# Changing a nanobody against a Bacillota HIRAN domain-containing protein

The starting design was a 124-residue nanobody, modelled with its CDR2, its CDR3 and part of its framework against a HIRAN domain-containing protein from Bacillota. Every structure and binding effect described here was computed, not measured.

Target sequence: MEKNSFVTITGANHYYGVKPFEVGRIIKLVKEPDNEYDMDAIRAALPYIGKIGYVANSVNTVIMGTMSAGRVYNRFGDTAHAKIMFITHAGVICELMLR

Starting nanobody: QVQLVESGGGLVQAGDSLRLACAASGITFSLYSIGWFRQAPGKEREYIARIYFDGIDNYYADSVKGRYTISRDNAKNTAYLQMNSLKPEDTANYYCAAQRTGDSPDAYGSALYWGQGTQVTVSS

Predicted complex (target, then binder):
Amino acid sequence: MEKNSFVTITGANHYYGVKPFEVGRIIKLVKEPDNEYDMDAIRAALPYIGKIGYVANSVNTVIMGTMSAGRVYNRFGDTAHAKIMFITHAGVICELMLR
Amino acid sequence: QVQLVESGGGLVQAGDSLRLACAASGITFSLYSIGWFRQAPGKEREYIARIYFDGIDNYYADSVKGRYTISRDNAKNTAYLQMNSLKPEDTANYYCAAQRTGDSPDAYGSALYWGQGTQVTVSS
């Protein structure tokens, strides 16, 4: 079920923290097949400021009810857009916009 | 400590099949996703397939989809890449890589583990 799939954005504290995340904002998801740490790496980014986090891919970072990066990897090509739905202390929940 | 050893490469004819194996030691294999990459002379490395740690939602690149099948045998600590209908353009050095999926995607000190590669040459 690719429509209405939700993901968690994690790792924001390595970039700009929660500040770039605003409910309703559209962000870009970009696969990183050459990432040295995660074969399923999908970066979250905004225009100009760049990388703001990654789609979570571990049981410790994926918020219940959202899909891991590995689960969604086949649901889009090289890139997709996502809408920020909830900003929580555990991560930022986004809805995939598969068009 | 951690070792990935690829095997099963060789010289074959176009249309033939080969099965590559990636044998792992030094890890709890069932917690790891295994990916296959290939690199032909003069080309960038290509990510071609990945089996998720539980075997669900596997990935295949468009260049190999329908011809290659990834699988795993956790009892043998081994992942396999079945390659069917081989073409000369599949000629490459094939590498496996291992990642502990579901544990820590933000472990910046924990790079992927890589094998040394196994050569596949497909002649016409």
């Amino acid at each position: 079920m690719e429509k209405n799939s939700f993901v968690t954005i994690t790792g924001a504290n390595h970039y700009y923290g929660v500040k770039p995340f605003e409910v309703g904002r559209i962000i870009k998801l970009v696969k990183e097949p050459d990432n040295e740490y995660d074969m399923d790496a999908i970066r979250a980014a905004l225009p100009y400021i760049g990388k703001i986090g990654y789609v979570a891919n571990s049981v410790n970072t994926v918020i219940m009810g959202t899909m891991s990066a590995g689960r969604v990897y086949n649901r889009f090509g090289d890139t997709a857009h996502a809408k920020i739905m909830f900003i929580t202390h555990a991560g930022v929940i986004c809805e995939l916009m598969l068009r | 400590q951690v070792q990935l050893v690829e095997s099963g490469g060789g010289l074959v004819q176009a249309g033939d099949s080969l099965r590559l194996a990636c044998a792992a030691s030094g890890i709890t294999f069932s917690l790891y996703s295994i990916g296959w990459f290939r690199q032909a002379p003069g080309k960038e490395r290509e990510y071609i397939a990945r089996i998720y740690f539980d075997g669900i939602d596997n990935y295949y690149a468009d260049s190999v989809k329908g011809r290659y099948t990834i699988s795993r045998d956790n009892a043998k600590n081994t992942a396999y890449l079945q390659m069917n209908s081989l073409k000369p353009e599949d000629t490459a050095n094939y590498y496996c890589a291992a990642q502990r999926t579901g544990d820590s995607p933000d472990a910046y000190g924990s790079a992927l583990y890589w094998g040394q590669g196994t050569q596949v040459t497909v002649s016409s």

Numbering runs sequentially along each chain and follows no antibody scheme.

The target's Met39, in an acidic loop, lay against the binder's Phe37, Tyr47, Arg50, Gln99 and Leu112. CDR2 also covered the target's helical Gly70, Arg71 and Tyr73, while CDR3 reached a second target loop around Asn57. Each mutant was built on the running best and compared with it.

## Tyr52Ser + Gln99Val

Modelling suggested that, upon Tyr52Ser + Gln99Val, the binder lost much of its affinity. In CDR2, Tyr52 had hydrogen-bonded to the target's Ser68 and rested on Gly70 and Arg71. In CDR3, Gln99 had hydrogen-bonded to the target's Asp38 and Met39 backbone. Serine is much shorter than tyrosine and valine's side chain cannot hydrogen-bond, so either could be responsible. The mutant had no reliable pose.

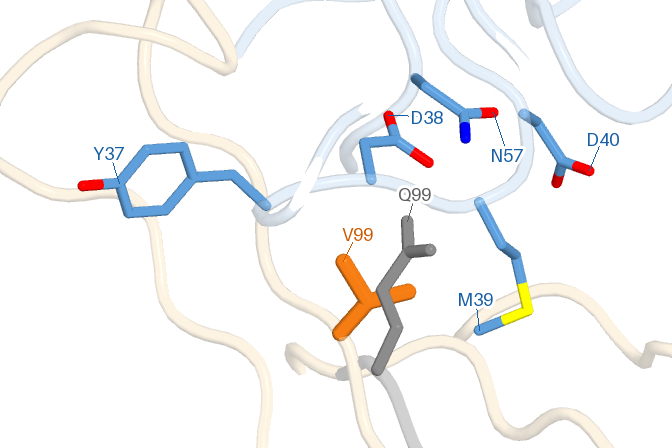
Gln99Val beside the target's Asp38, Met39 and Asp40, with the old side chain gray, the new one orange and target residues blue. Here and below, any dashes link polar atoms that lie close in one sampled model; a bond that most other predictions lack is treated as absent in the text.

## Pro105Leu + Tyr108Asn

The verdict on Pro105Leu + Tyr108Asn was a predicted benefit. Both positions lie in CDR3. Pro105 had only grazed the target's Asp38 and Asn57, whereas leucine packed against its Tyr54. Tyr108 had brushed the target's Tyr37, and asparagine made no lasting contact. Leucine against an aromatic ring is a plausible gain, though neither change was tested alone. Both were carried forward.

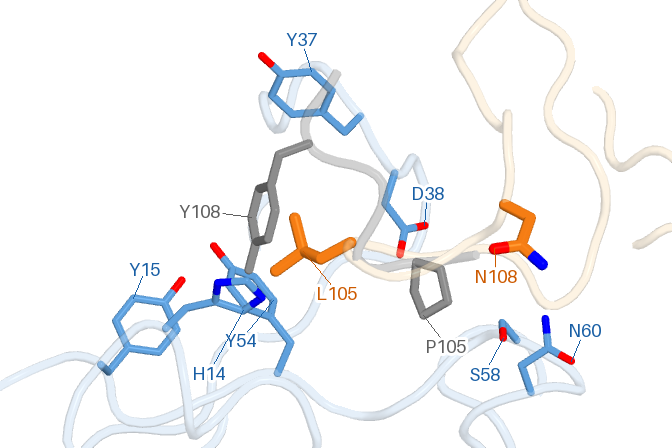
Pro105Leu + Tyr108Asn near the target's Tyr37, Asp38 and Tyr54.

## Ser33Asp

Ser33Asp pushed predicted binding sharply downward. This CDR1 serine had made only glancing contact with the target's Met39, yet the mutant could not be placed with confidence. Aspartate adds bulk and negative charge near an already acidic loop, and either might be unwelcome.

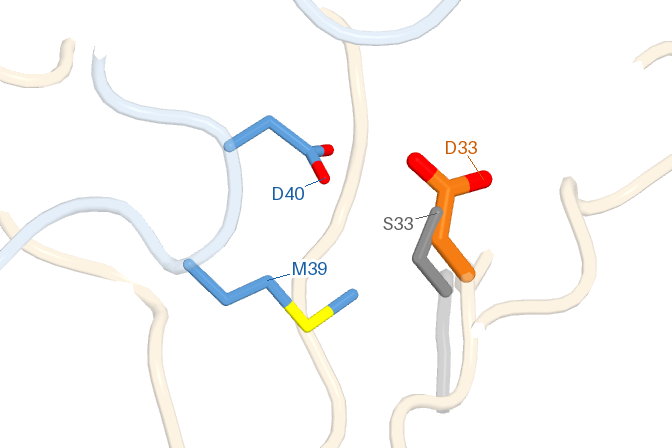
Ser33Asp beside the target's Met39 and Asp40.

## Arg50Tyr + Tyr52Val

With Arg50Tyr + Tyr52Val, modelled affinity fell steeply. Arg50, in CDR2, had packed on the target's Met39, formed a salt bridge with Asp40 and hydrogen-bonded to the Gly70 backbone, linking loop and helix. Tyrosine lacks that charge, and valine lacks Tyr52's ring and hydroxyl. No dependable pose emerged, and the two effects could not be separated.

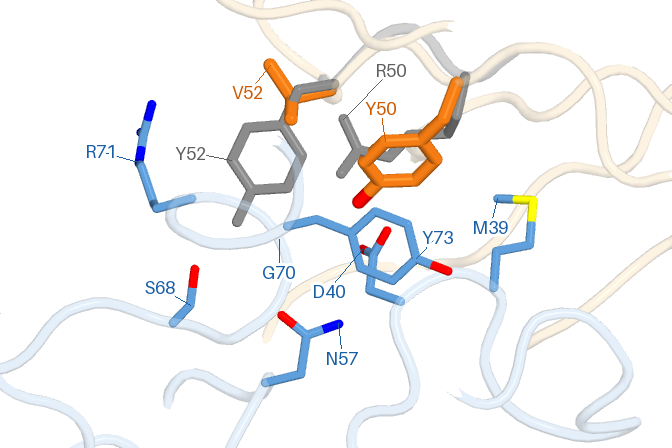
Arg50Tyr + Tyr52Val laid onto the earlier design's pose, near the target's Asp40, Ser68, Gly70 and Arg71.

## Gly102His

Gly102His was computed to be beneficial. In the running best, this CDR3 glycine had made a backbone hydrogen bond to the target's Ser58. Histidine instead hydrogen-bonded to the target's Tyr37 backbone. Next door, the binder's Asp103 gained hydrogen bonds to the backbone of the target's Asn57 and Ser58 and packed on Thr61, suggesting that the loop had settled differently. His102 joined the running best.

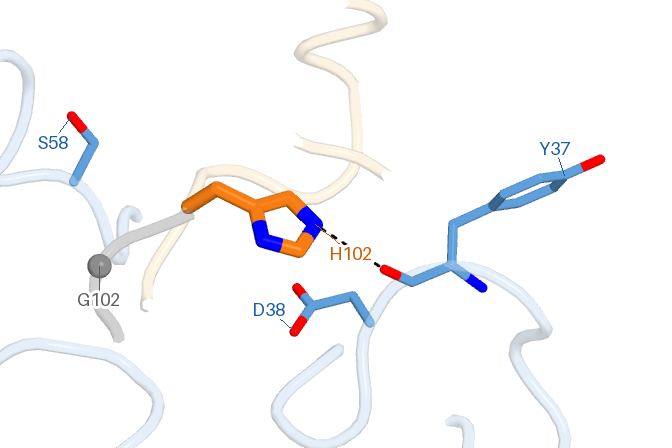
Gly102His near the target's Tyr37, Asp38 and Ser58, with the old binder laid onto the new pose.

## Tyr59Ser + Asp103Glu

Tyr59Ser + Asp103Glu drove expected binding far lower. Tyr59, in CDR2, had packed against the target's Tyr73, a ring contact that serine cannot reproduce. Asp103 had hydrogen-bonded to the target's Asn57, Ser58 and Thr61, and the longer glutamate may have overshot them. The pose became uncertain, leaving both explanations open.

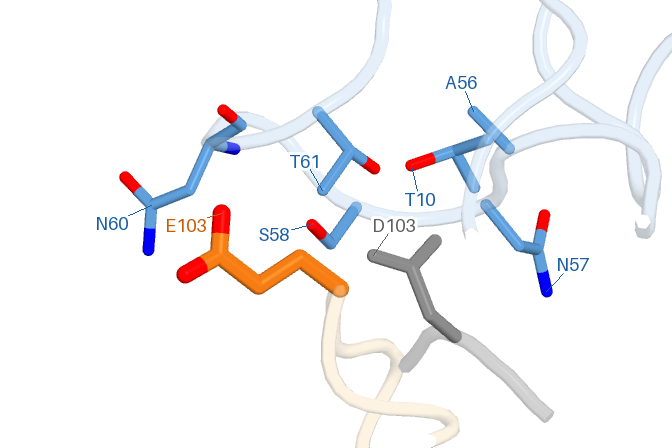
Asp103Glu beside the target's Asn57, Ser58 and Thr61.

## Asp57Ser + Gln99Arg

Modelling suggested that the binder gained affinity upon Asp57Ser + Gln99Arg. In CDR2, serine gave up Asp57's salt bridge with the target's Arg71 and only skimmed the helix. Arg99 kept glutamine's packing on the target's Asp38 and Met39, formed a salt bridge with Asp38 and reached the Asn57 backbone.

Elsewhere, the binder's Tyr47 traded a hydrogen bond to the target's Met39 backbone for one to Asp40, Arg50 packed on Asp40, and Tyr52 gained a hydrogen bond to the target's Asn57. His102 and Asp103 lost their bonds to the target's Tyr37 and Asn57, respectively. A positive charge should suit the acidic loop, but its contribution was not isolated. Both changes were kept.

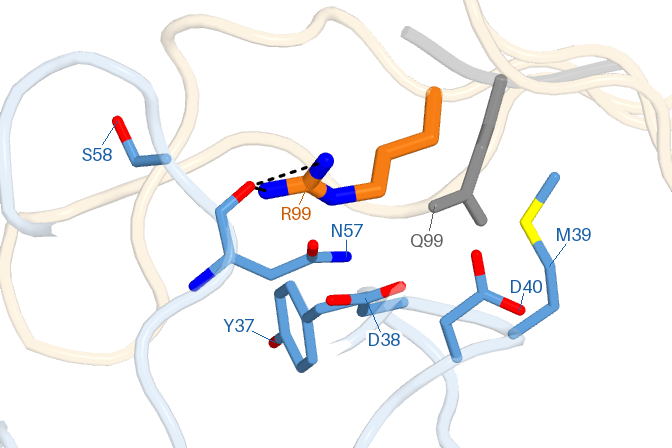
Gln99Arg among the target's Asp38, Met39, Asp40 and Asn57.

## Tyr52Lys

For Tyr52Lys, the predicted verdict was strongly detrimental. Tyr52 now hydrogen-bonded to the target's Asn57 and Ser68 while lying on Gly70 and Arg71. Replacing it alone was enough to leave the binding mode unresolved. Glycine exposes a flat patch of helix, which a ring probably covers better than a flexible chain does.

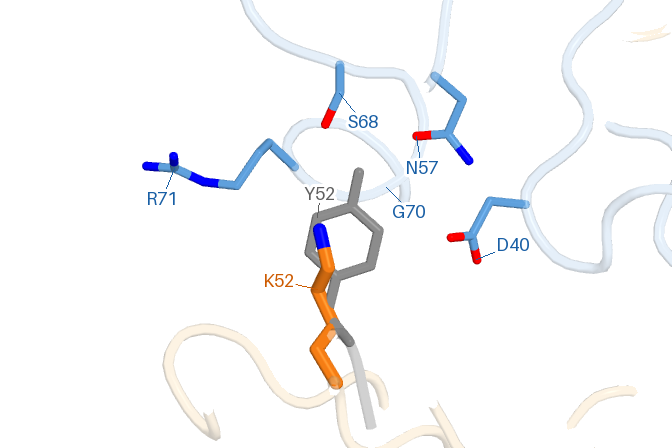
Tyr52Lys near the target's Asn57, Ser68, Gly70 and Arg71.

## Tyr52Asp + His102Gly

Tyr52Asp + His102Gly sent predicted binding well down. Aspartate held no steady contact, despite the target's Arg71 nearby. His102 had packed on the target's Val59 and made a backbone hydrogen bond to Ser58, which glycine hardly reached. The binder also lost Asp54's salt bridge with Arg71, Arg50's packing on Met39 and Arg99's packing on the target's Asn57, suggesting a general loosening.

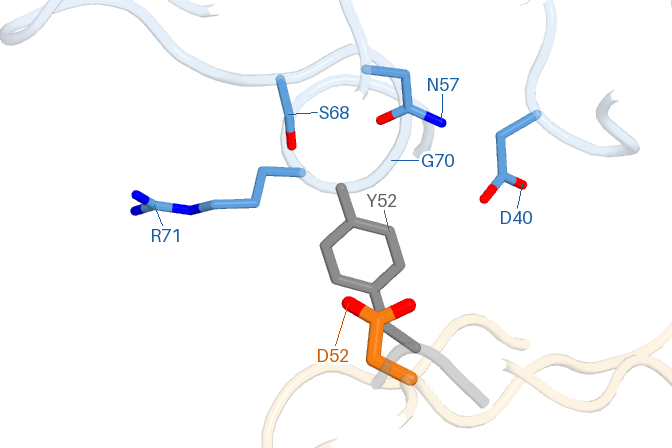
Tyr52Asp near the target's Ser68, Gly70 and Arg71.

## Asp106Tyr + Leu112Lys

Upon Asp106Tyr + Leu112Lys, both in CDR3, the binder was modelled as losing considerable affinity. Asp106 had nestled against the target's Gly11 and His14, while tyrosine found no stable partner. Lys112 retained leucine's contacts with the target's Glu36, Tyr37 and Met39 and added hydrogen bonds to the Asn35 and Glu36 backbone.

The binder's Arg99 gained a bond to the target's Tyr37 backbone but stopped packing on Met39. Tyr47 lost its hydrogen bond to the target's Asp40, and Arg50 its packing there. The new bonds apparently did not offset these losses.

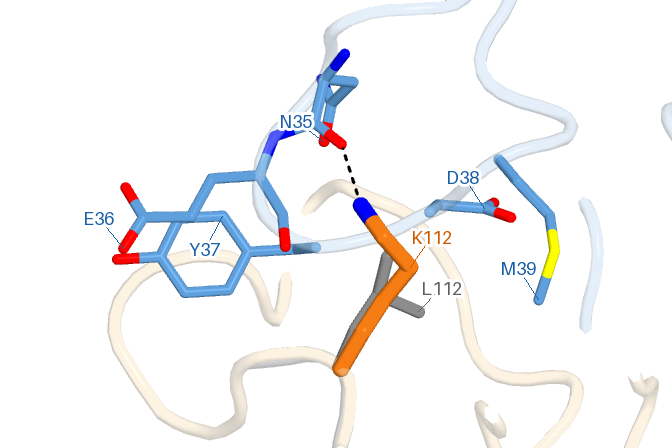
Leu112Lys against the target's Asn35, Glu36, Tyr37 and Met39.

## Ile34Pro + Tyr52Met

Ile34Pro + Tyr52Met was judged highly detrimental to predicted binding. Ile34, in CDR1, had scarcely met the target's Met39, but proline could distort the backbone there. Methionine preserves some of Tyr52's hydrophobic bulk without its ring or hydroxyl. Either might explain why no trustworthy pose was found.

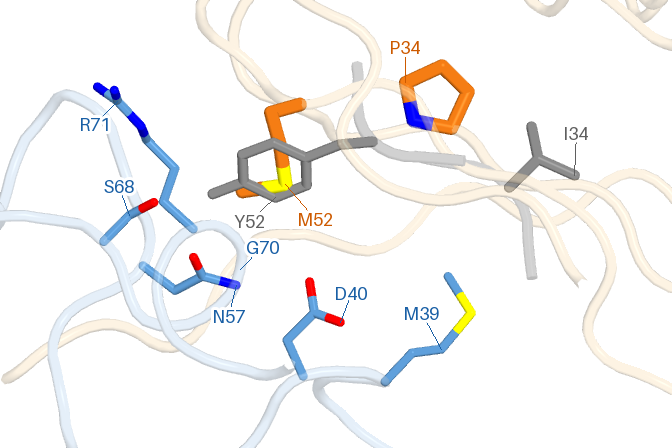
Tyr52Met + Ile34Pro near the target's Met39, Ser68, Gly70 and Arg71.

## Tyr59Thr + Ala111Lys

Tyr59Thr + Ala111Lys lowered computed binding substantially. Threonine removed the ring that had met the target's Tyr73. In CDR3, Ala111 had packed on the target's Tyr37, where a long lysine might not fit. With the mutant's placement in doubt, neither change could be singled out.

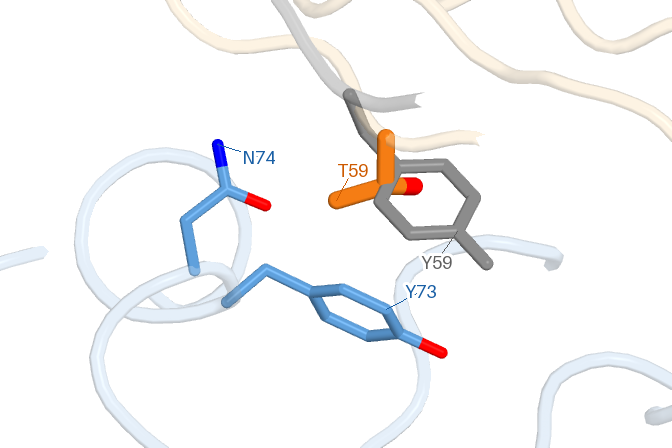
Tyr59Thr beside the target's Tyr73 and Asn74.

## Arg50Asn + Asp103Pro

Modelling indicated a large loss of affinity upon Arg50Asn + Asp103Pro, with no convincing pose. Asparagine is neutral and probably too short to link the target's Asp40 and Gly70 as Arg50 had. Asp103 by now only brushed the target's Ser58, although proline could still have reshaped CDR3.

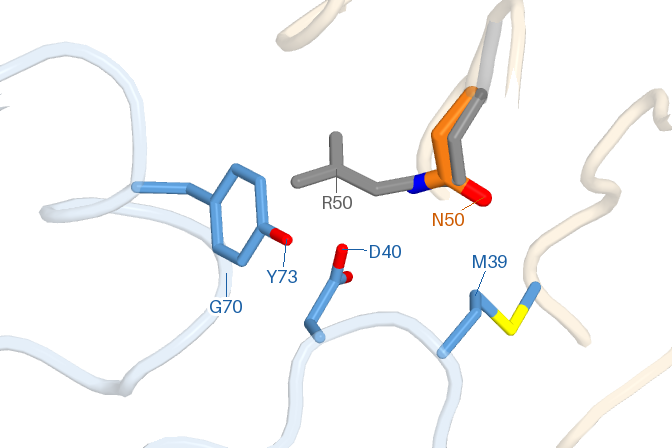
Arg50Asn laid onto the earlier design's pose, near the target's Met39, Asp40 and Gly70.

## Asn58Asp

The prediction for Asn58Asp was markedly unfavorable, and the pose was unreliable. This CDR2 asparagine had hydrogen-bonded to the target's Asn74 through its own backbone, which aspartate shares. The contacts therefore do not explain the loss.

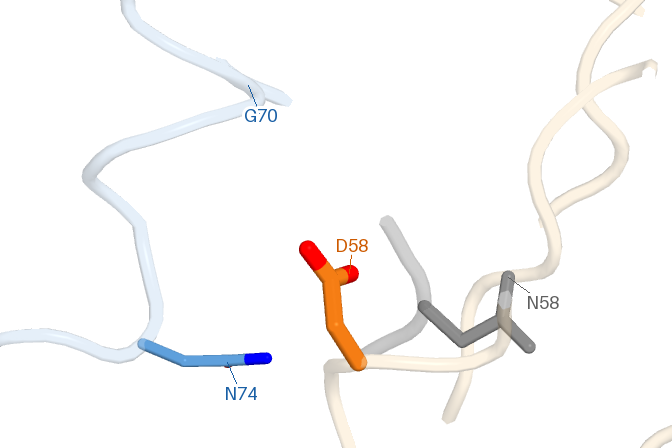
Asn58Asp near the target's Gly70 and Asn74.

## Tyr52Arg + Gly109Glu

Tyr52Arg + Gly109Glu cut expected binding heavily. Arginine replaced the tyrosine covering the target's Gly70 and Arg71, while glutamate replaced a CDR3 glycine at the fringe of the target's Tyr37. No clear pose remained. Earlier losses at position 52 made the missing tyrosine a likely cause, though glutamate may have contributed.

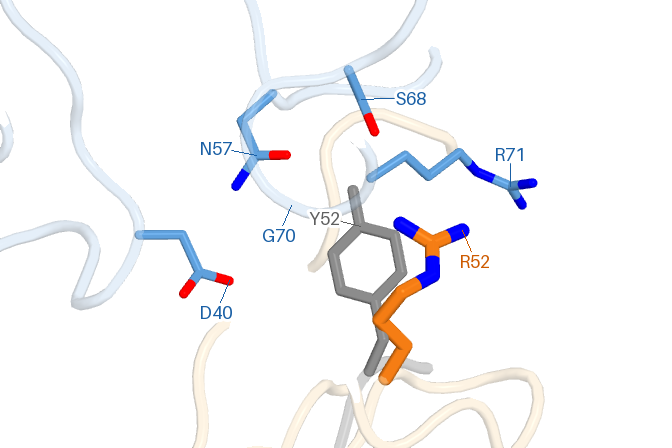
Tyr52Arg laid onto the earlier design's pose, near the target's Ser68, Gly70 and Arg71.

## Ser33Asn

Upon Ser33Asn, the binder was predicted to lose much of its affinity, and it again lacked a credible pose. Serine's light touch on the target's Met39 explains little. Since neutral asparagine fared poorly just as aspartate had, limited room seemed a likelier reason than charge.

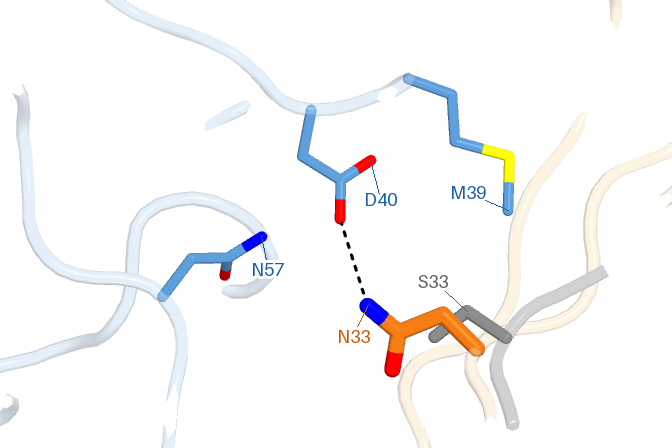
Ser33Asn near the target's Met39, Asp40 and Asn57.

## The final design

The overall best combined Asp57Ser + Gln99Arg + Gly102His + Pro105Leu + Tyr108Asn. Its predicted binding was far better than that of the start, and its interface was modelled with confidence.

Final nanobody: QVQLVESGGGLVQAGDSLRLACAASGITFSLYSIGWFRQAPGKEREYIARIYFDGISNYYADSVKGRYTISRDNAKNTAYLQMNSLKPEDTANYYCAARRTHDSLDANGSALYWGQGTQVTVSS

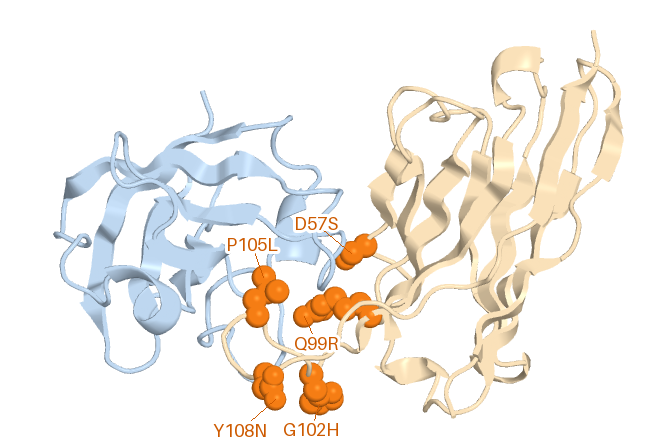
The final complex, with the target pale blue, the binder pale orange and side chains that differ from the start as orange spheres.

## What the predictions favor

At the target's acidic loop, the predictions favor enclosing Met39 with the binder's Phe37, Tyr47 and Leu112, and pairing Asp40 and Asp38 with arginines at binder positions 50 and 99. At the helix, they favor the binder's Tyr52 over Gly70, Asp54 opposite Arg71 and Tyr59 against Tyr73. In CDR3, they favor histidine over glycine at 102, along with Leu105 on the target's Tyr37 and Tyr54, a compact Asp106 by its Gly11 and His14, and Ala111 on its Tyr37.

Single changes give the firmest guidance: keep the binder's Tyr52, Ser33 and His102, and avoid aspartate at 58. Replacing Arg50 or Tyr59 also looks risky, although those positions were only ever changed alongside others.